# Reshaping a nanobody against a DUF1579 family protein

A tryptophan on a strand of the target, a DUF1579 family protein, lay beside the surface where a nanobody rested its long CDR3 loop. All structures and binding effects described here were predicted by computation, and none was measured in a laboratory.

Target sequence: MESDLNAAQPPRPGPEHAALAPFIGRWRTSGQVLASGSAPALEIAGVDEYEWLPGGFFLLHRVDVRIGGEPARALEIIGWDAGRGTYFMRSFDDQGNAGEMQARVHADGTWRFAGDTERFTGVFSDGGDTLTGRWERREGDEWLPWMDVHLTKGDG

Starting nanobody: QVQLVESGGGSAQPGGSLRLSCAVSGSIQGILFIGWFRQAPGKQRELVARISNRSGRTNYADSVKGRFTISRDNGWNTVYLQSNSLKPEDSAVYYCNVLKLKYVGYGLEEYWGQGTQVTVSS

Computed backbone of the complex, before any changes:
């Protein structure tokens, strides 16, 4: 712990990187795109998996879900941007799309991921074995609920 | 960034047929579902039919099952709604709709056409 000041030593992950640890694991995902006045709900089901990349600075997040039965697969990299003082997430899907969000963890352990017009709020519970989250989208100056997800750790 | 252009609306007699078309263009990568909704005066917009872009599976409202068929022409990115055995209750503005991935897995966008009127006389 004391050796991080030595200029000749390789860098090591710090507290901000360690804060990502609750995501680690293989999660059974369930949820839905919420019904709106214009569309019925769509089921979300599948697997979300997070692991450390070598070095312990970044998470690799694999998404393998179905939305209304339609496959949605992706890879996401999550890391800490010391210069900005925030986390980032970069996403790459199986349709050629790429995206980026910033994220923060609040003192109560709540995670918030946000882009320009969408945001996710997630809370770990059950000793870290459950992650419950809500996606919202911006419509003008309002944030409206859009998708709910429930992730449970393990083979299920 | 997705453009939707409906056509094929108009008037029909009870028991008649109309074929609605929706031309889909622009940034089409990541489309999950293409479908038809309708809205009668004073009512909420309701799903009529939806087709999964990759799998081709279809879903229909109970009120149109057996009468309406959704299909797709992959060569022109066109989705059709063949509307048979029309009833006065089918009178509405029909809207084409796309649900598209914006980000990996969880980011979705929704696009609507301008609508096309279907009127079934009594």
């Amino acid at each position: 712990m004391e050796s991080d000041l030595n200029a000749a030593q390789p860098p090591r992950p710090g507290p901000e990187h360690a804060a990502l640890a609750p995501f680690i694991g293989r999660w059974r995902t369930s949820g839905q795109v919420l019904a709106s006045g214009s569309a019925p709900a769509l089921e979300i089901a599948g697997v979300d998996e997070y692991e450390w990349l070598p070095g312990g600075f970044f998470l690799l997040h694999r998404v393998d879900v179905r939305i209304g039965g339609e496959p949605a697969r992706a890879l996401e990299i999550i890391g800490w941007d010391a210069g900005r003082g925030t986390y980032f997430m970069r996403s790459f899907d199986d349709q050629g799309n790429a995206g980026e969000m910033q994220a923060r963890v609040h003192a109560d352990g709540t995670w918030r991921f946000a882009g320009d017009t969408e945001r996710f709020t997630g809370v770990f519970s059950d000793g870290g074995d459950t992650l419950t989250g809500r996606w919202e989208r911006r419509e003008g100056d309002e944030w409206l609920p859009w998708m709910d997800v429930h992730l449970t750790k393990g083979d299920g | 960034q997705v453009q939707l252009v409906e056509s094929g609306g108009g008037s029909a007699q009870p028991g008649g047929s109309l074929r609605l078309s929706c031309a889909v263009s622009g940034s089409i990568q990541g489309i999950l579902f293409i479908g038809w909704f309708r809205q009668a005066p004073g009512k909420q917009r309701e799903l009529v039919a939806r087709i999964s872009n990759r799998s081709g599976r279809t879903n229909y409202a109970d009120s149109v099952k057996g009468r309406f068929t959704i299909s797709r022409d992959n060569g022109w990115n066109t989705v059709y709604l063949q509307s048979n055995s029309l009833k006065p209750e089918d009178s509405a503005v029909y809207y084409c709709n796309v649900l598209k991935l914006k980000y990996v897995g969880y980011g979705l966008e929704e696009y609507w056409g301008q609508g096309t009127q279907v009127t079934v006389s009594s």

Residues are numbered sequentially along each chain, without an antibody numbering scheme. That tryptophan, target Trp146, touched binder Leu108, while binder Leu32 and Phe33 in CDR1 lay around target residues 67 to 70. Each variant was made from the best nanobody so far, called the parent sequence, and compared with it.

## CDR3 and its neighbouring loops

When Lys102→His and Leu108→Ile were applied, predicted binding stayed about the same. Binder His102 hydrogen-bonded to target Glu118, replacing lysine's salt bridge there and its hydrogen bond to target Thr117. Binder Ile108 kept target Val33 and Trp146 and also reached Ile67. Gains and losses may have cancelled, and neither change was kept.

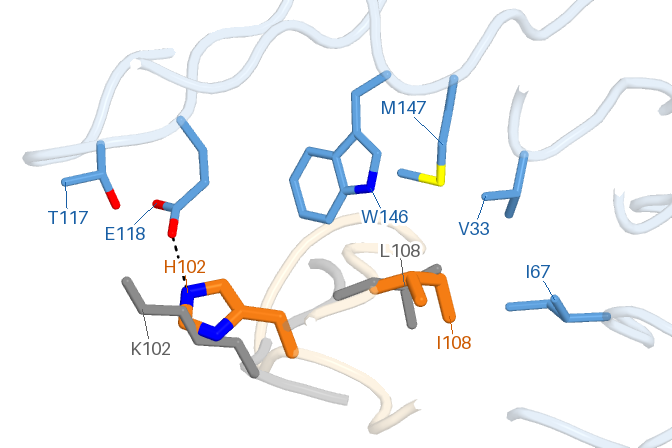
Leu108→Ile and Lys102→His, with old side chains in gray, new ones in orange, and target residues including Val33, Glu118 and Trp146 in blue. Only one of the repeated predictions is pictured each time, with dashes for its possible hydrogen bonds; a bond that most other predictions lack is treated as absent in the text.

Following Leu32→Ile, Arg54→Gln and Tyr103→Lys, the nanobody was predicted to bind more weakly. In the parent sequence, the leucine had touched target Ile67 and Glu70, the arginine had paired with target Asp94, and the tyrosine had hydrogen-bonded to target Glu118. The variant could not be placed reliably, so no new contacts explained the decline.

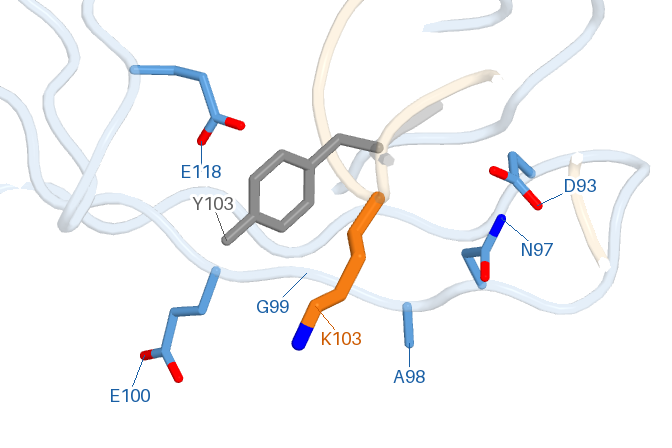
Tyr103→Lys, shown with target Asn97, Gly99 and Glu118.

The computed affinity of the Gly105→Val, Tyr106→Val and Leu108→Val variant came out about even with the parent sequence, which was retained. Binder Val106 gave up tyrosine's hydrogen bond to target Asp48 and its packing around Trp135, but met target Ile44, Val65 and Ile67. Binder Val105 reached target Phe120, and binder Val108 still touched target Trp146. New hydrophobic packing plausibly offset the losses.

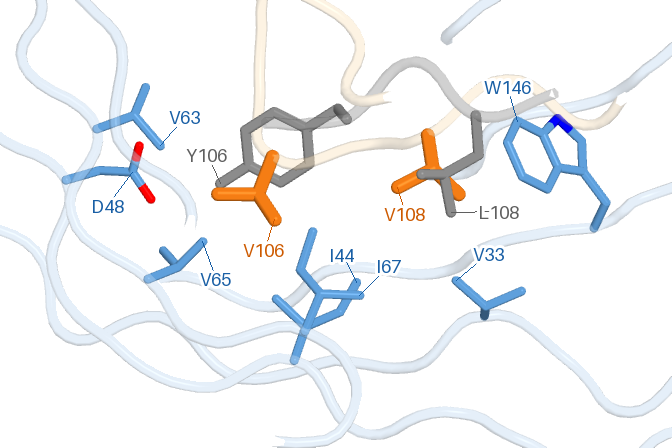
Tyr106→Val and Leu108→Val among target Ile44, Asp48, Val65, Ile67 and Trp146.

When Gly107→Ser was applied, modelled binding strengthened greatly. The glycine had only grazed target Trp146 and Met147, whereas serine rested against target Trp135. Binder Leu47, Arg54 and Leu101 also gained contacts with target Ser38, Pro71 and Ala72, respectively. Serine is less flexible than glycine and may have steadied the loop. This variant became the parent sequence.

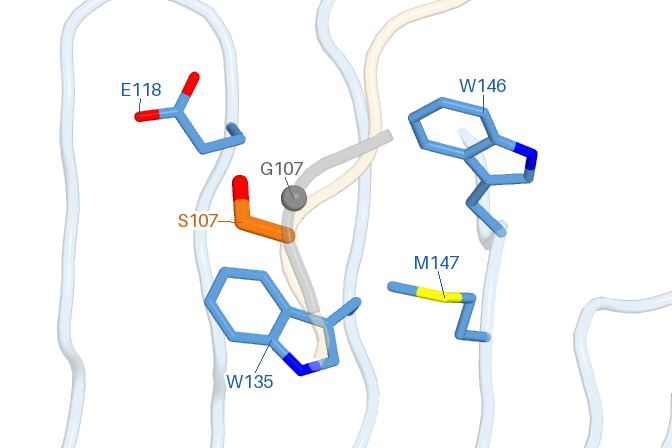
Gly107→Ser beside target Glu118, Trp135, Trp146 and Met147.

Following Gly105→Asn and Leu108→Tyr, the nanobody was expected to bind much more weakly. The asparagine touched target Glu118, where glycine had lacked a stable partner, and the tyrosine exchanged leucine's contact with target Met147 for Ala39. The nanobody shifted, losing contacts with target Ser38, Ala72 and Thr117, perhaps because the combined bulk fitted poorly.

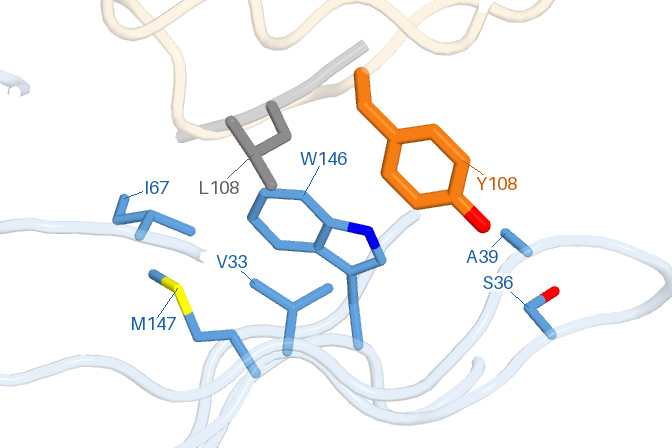
Leu108→Tyr with target Val33, Ala39, Trp146 and Met147.

## The base of CDR3, and CDR2

The predicted affinity of the Leu99→Gly variant fell behind that of the parent sequence. Binder Leu99 had leaned on target Trp146, while glycine made no lasting contact and the nanobody docked differently. Leucine's hydrophobic side chain probably helped position the loop against the tryptophan ring.

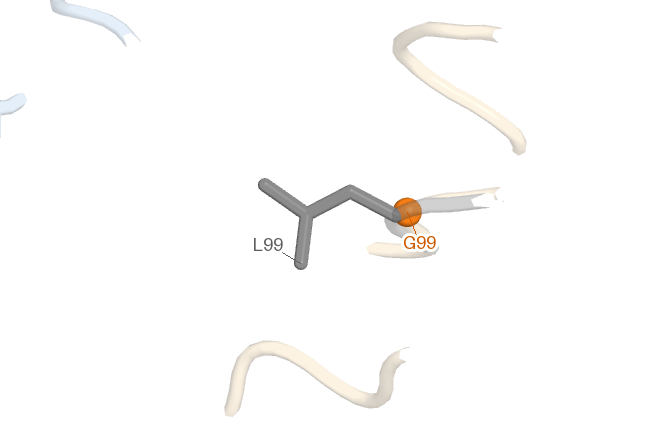
Leu99→Gly, with the old binder laid onto the new pose and no target residue close enough to draw.

When Ser52→Ile and Leu99→Val were applied, computed binding weakened. Binder position 52, in CDR2, touched target Glu70 with either side chain. The valine lost target Trp146, and the binding arrangement again changed. Valine may have been too short, although the two changes were not separated.

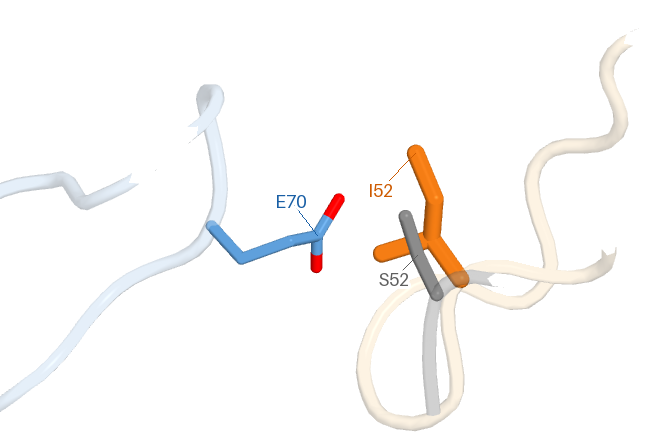
Ser52→Ile next to target Glu70.

## The target surface around Asn97 and Gly99

Following Tyr103→Asp and Glu109→Ala, the nanobody was predicted to bind more strongly, and both changes were carried forward. Binder Asp103 kept tyrosine's packing against target Gly99 and added a backbone-to-backbone hydrogen bond there, despite lying near the like-charged target Glu118. Binder position 109 only skimmed target Trp146 before and after. The backbone pairing may have helped, but neither change was tested alone.

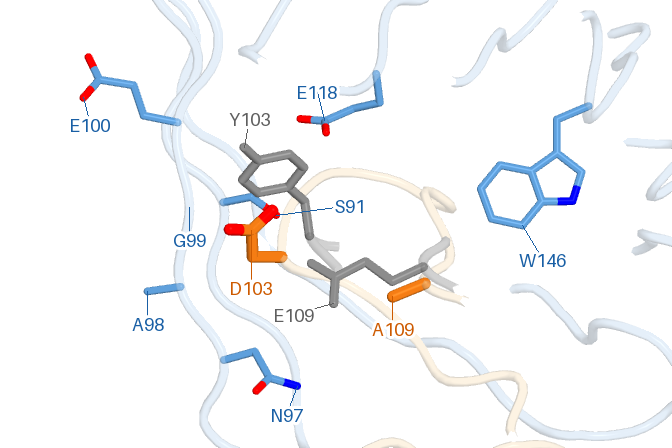
Tyr103→Asp and Glu109→Ala with target Gly99, Glu118 and Trp146.

The modelled affinity of the Gln29→Gly, Ser55→Ala and Val104→Gly variant came out ahead, making it the parent sequence. Binder position 29 traded packing against target Gln95 for a backbone hydrogen bond to Asn97. Binder Ala55 lost serine's side-chain hydrogen bond to target Glu70 but kept the backbone one. Binder Gly104 surrendered valine's packing around target Met89 and Ser91, while binder Ser52 and Lys100 gained hydrogen bonds to target Glu70 and Asn97, respectively. Together, the smaller residues may have let the loops settle more favorably.

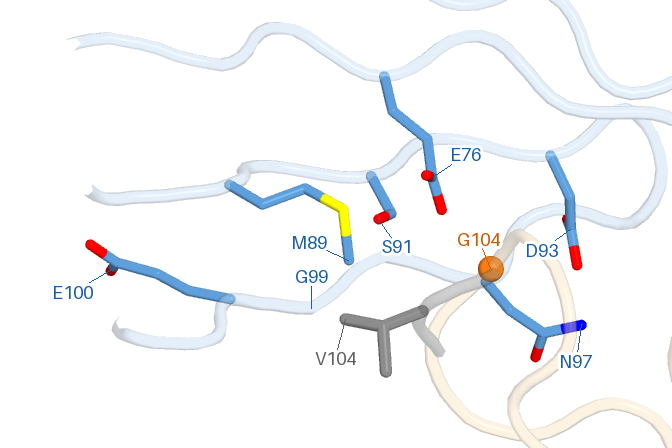
Val104→Gly near target Met89, Ser91, Asn97 and Gly99.

## CDR1 and the middle of CDR3

When Phe33→Ser, Gly105→Tyr and Glu110→Asp were applied, predicted binding weakened sharply. Previously, the phenylalanine had covered target Leu42, Gly68 and Glu70, the glycine had lightly brushed the target's strands, and the glutamate had formed a salt bridge with target Arg137. No dependable arrangement emerged for the variant, so lost packing, crowding and a shortened acidic side chain remained only possible causes.

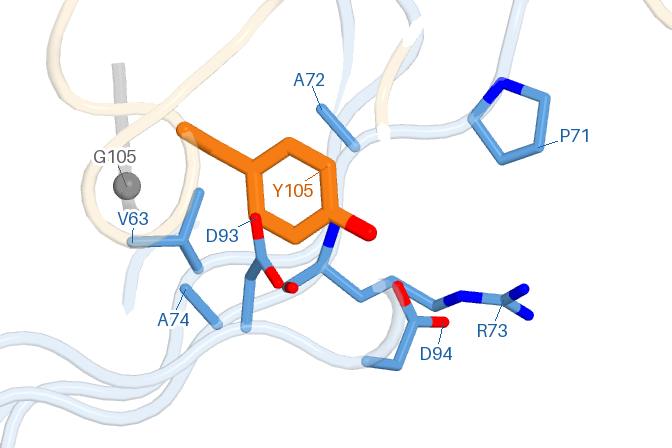
Gly105→Tyr, with the variant laid onto the earlier design's pose, near target Val63, Ala74 and Asp93.

Following Tyr106→His alone, the nanobody was computed to bind far more weakly. The tyrosine had hydrogen-bonded to target Asp48 and nestled against Val63, Val65 and Trp135. Of these, histidine kept only Trp135, turning instead to target Glu76 and Met89. Its shorter, more polar ring apparently provided neither tyrosine's reach nor the alternative hydrophobic packing seen earlier with valine.

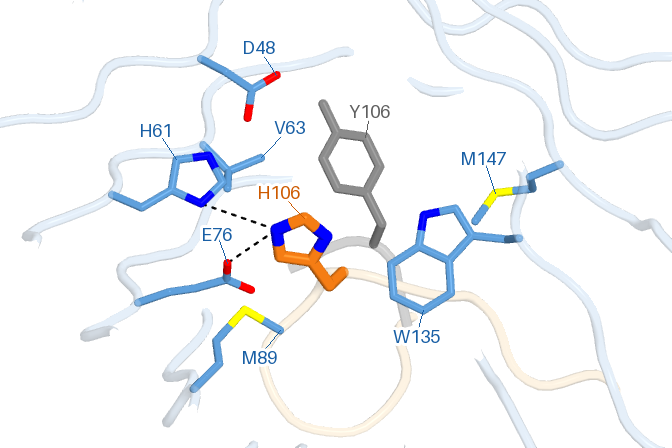
Tyr106→His among target Asp48, Val63, Glu76, Met89 and Trp135.

The expected affinity of the Phe33→Tyr variant was roughly level with the parent sequence, so phenylalanine stayed. The new ring still lay against target Leu42 and Gly68, losing Glu70 but adding a hydrogen bond to the Gly68 backbone. Either aromatic ring seemed to serve, and the extra bond brought no clear benefit.

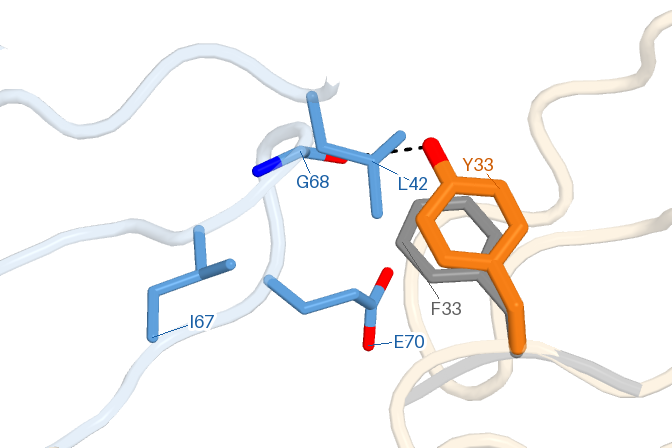
Phe33→Tyr beside target Leu42, Ile67, Gly68 and Glu70.

When Gly30→Asp was applied, modelled binding dropped steeply. The glycine had made only glancing contact with target Gln95 and Asn97. Aspartate engaged both, but brought its negative charge close to target Asp93. Binder Gly29 and Lys100 lost their hydrogen bonds to target Asn97, and binder Asp103 lost its backbone pairing with target Gly99. Repulsion and added bulk probably disturbed this network.

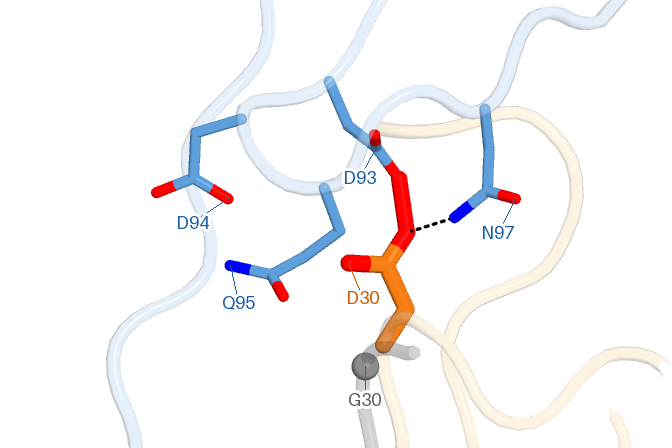
Gly30→Asp near target Asp93, Asp94, Gln95 and Asn97.

Following Leu99→Glu and Tyr106→His, the nanobody was predicted to bind much more weakly. The glutamate lost leucine's contact with target Trp146 and scarcely reached target Ala39 and Leu42. The histidine again left target Asp48, this time bonding to Glu76 and Ser91. Since histidine alone had already been very costly, glutamate's share was unclear.

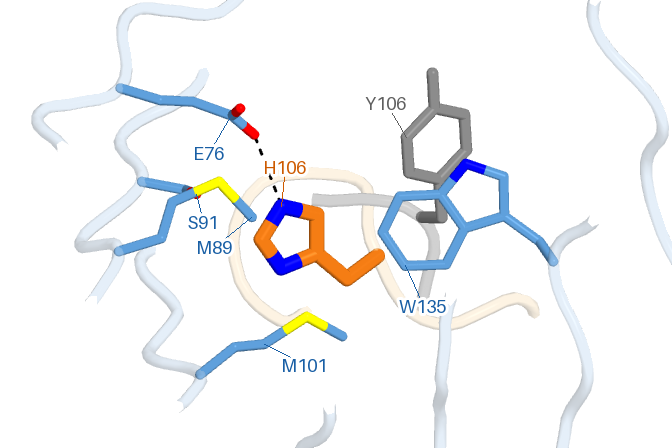
Tyr106→His, with the old binder laid onto the new pose, near target Glu76, Met89, Ser91 and Trp135.

The computed affinity of the Phe33→Leu variant came out behind the parent sequence. Leucine retained target Leu42 but no longer touched Gly68 or Glu70. Taken with the tolerated tyrosine, this suggested that spanning the patch took a broad, flat ring, and that hydrophobicity alone was insufficient.

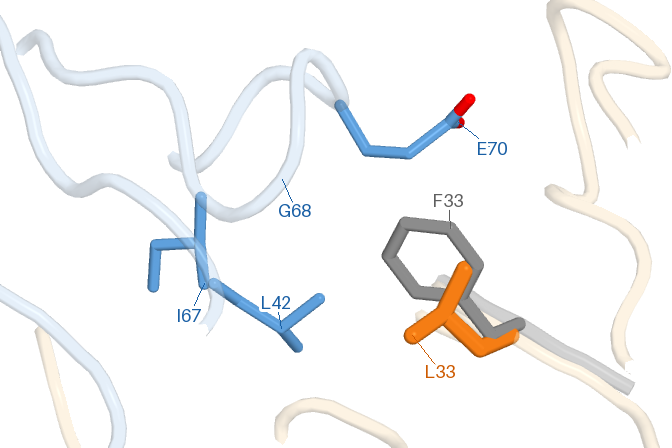
Phe33→Leu with target Leu42, Ile67, Gly68 and Glu70.

When Leu32→His and Tyr106→Ile were applied, predicted binding weakened greatly. The histidine preserved leucine's packing against target Ile67 and Glu70 and added hydrogen bonds to their backbones. The isoleucine kept only target Val63, losing Asp48, Val65 and Trp135. That loss, without the replacement packing valine had found, was a plausible cause, though neither change was isolated.

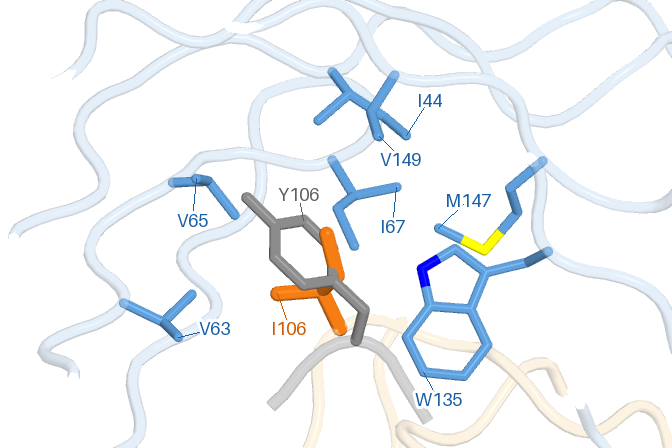
Tyr106→Ile among target Val63, Val65, Ile67 and Trp135.

## The whole interface

The best design combined Gln29→Gly, Ser55→Ala, Tyr103→Asp, Val104→Gly, Gly107→Ser and Glu109→Ala. It was predicted to bind far better than the starting nanobody, with a confidently modelled interface.

Final nanobody: QVQLVESGGGSAQPGGSLRLSCAVSGSIGGILFIGWFRQAPGKQRELVARISNRAGRTNYADSVKGRFTISRDNGWNTVYLQSNSLKPEDSAVYYCNVLKLKDGGYSLAEYWGQGTQVTVSS

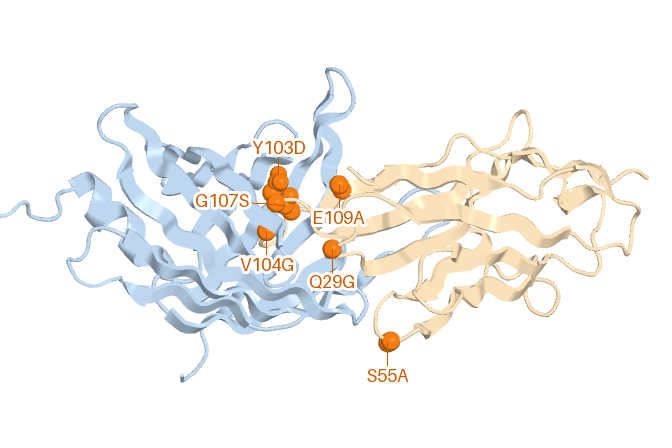
The whole final complex, with the target in pale blue, the binder in pale orange and side chains that differ from the start as orange spheres.

The predictions favored a CDR3 with Tyr106 reaching target Asp48 amid hydrophobic neighbours, Leu99 and Leu108 against target Trp146, and Glu110 paired with target Arg137. Small, polar serine at binder position 107 was the only change shown to help by itself, and in the final complex it hydrogen-bonded to target Glu118 instead of touching Trp135. In CDR1, the predictions favored an aromatic ring at position 33 and glycine over aspartate at 30. Small residues at binder positions 29, 55 and 104 helped as a group, as did Asp103 with Ala109, alongside backbone hydrogen bonds to target Glu70, Asn97 and Gly99.

The predictions argued against removing the binder's Leu99 side chain, putting histidine at 106, or bringing an acidic residue near target Asp93. Larger residues at binder position 105 were suspect, though they were tried only in combinations and valine was tolerated. New hydrogen bonds were generally a poor trade when they cost established packing or backbone pairing.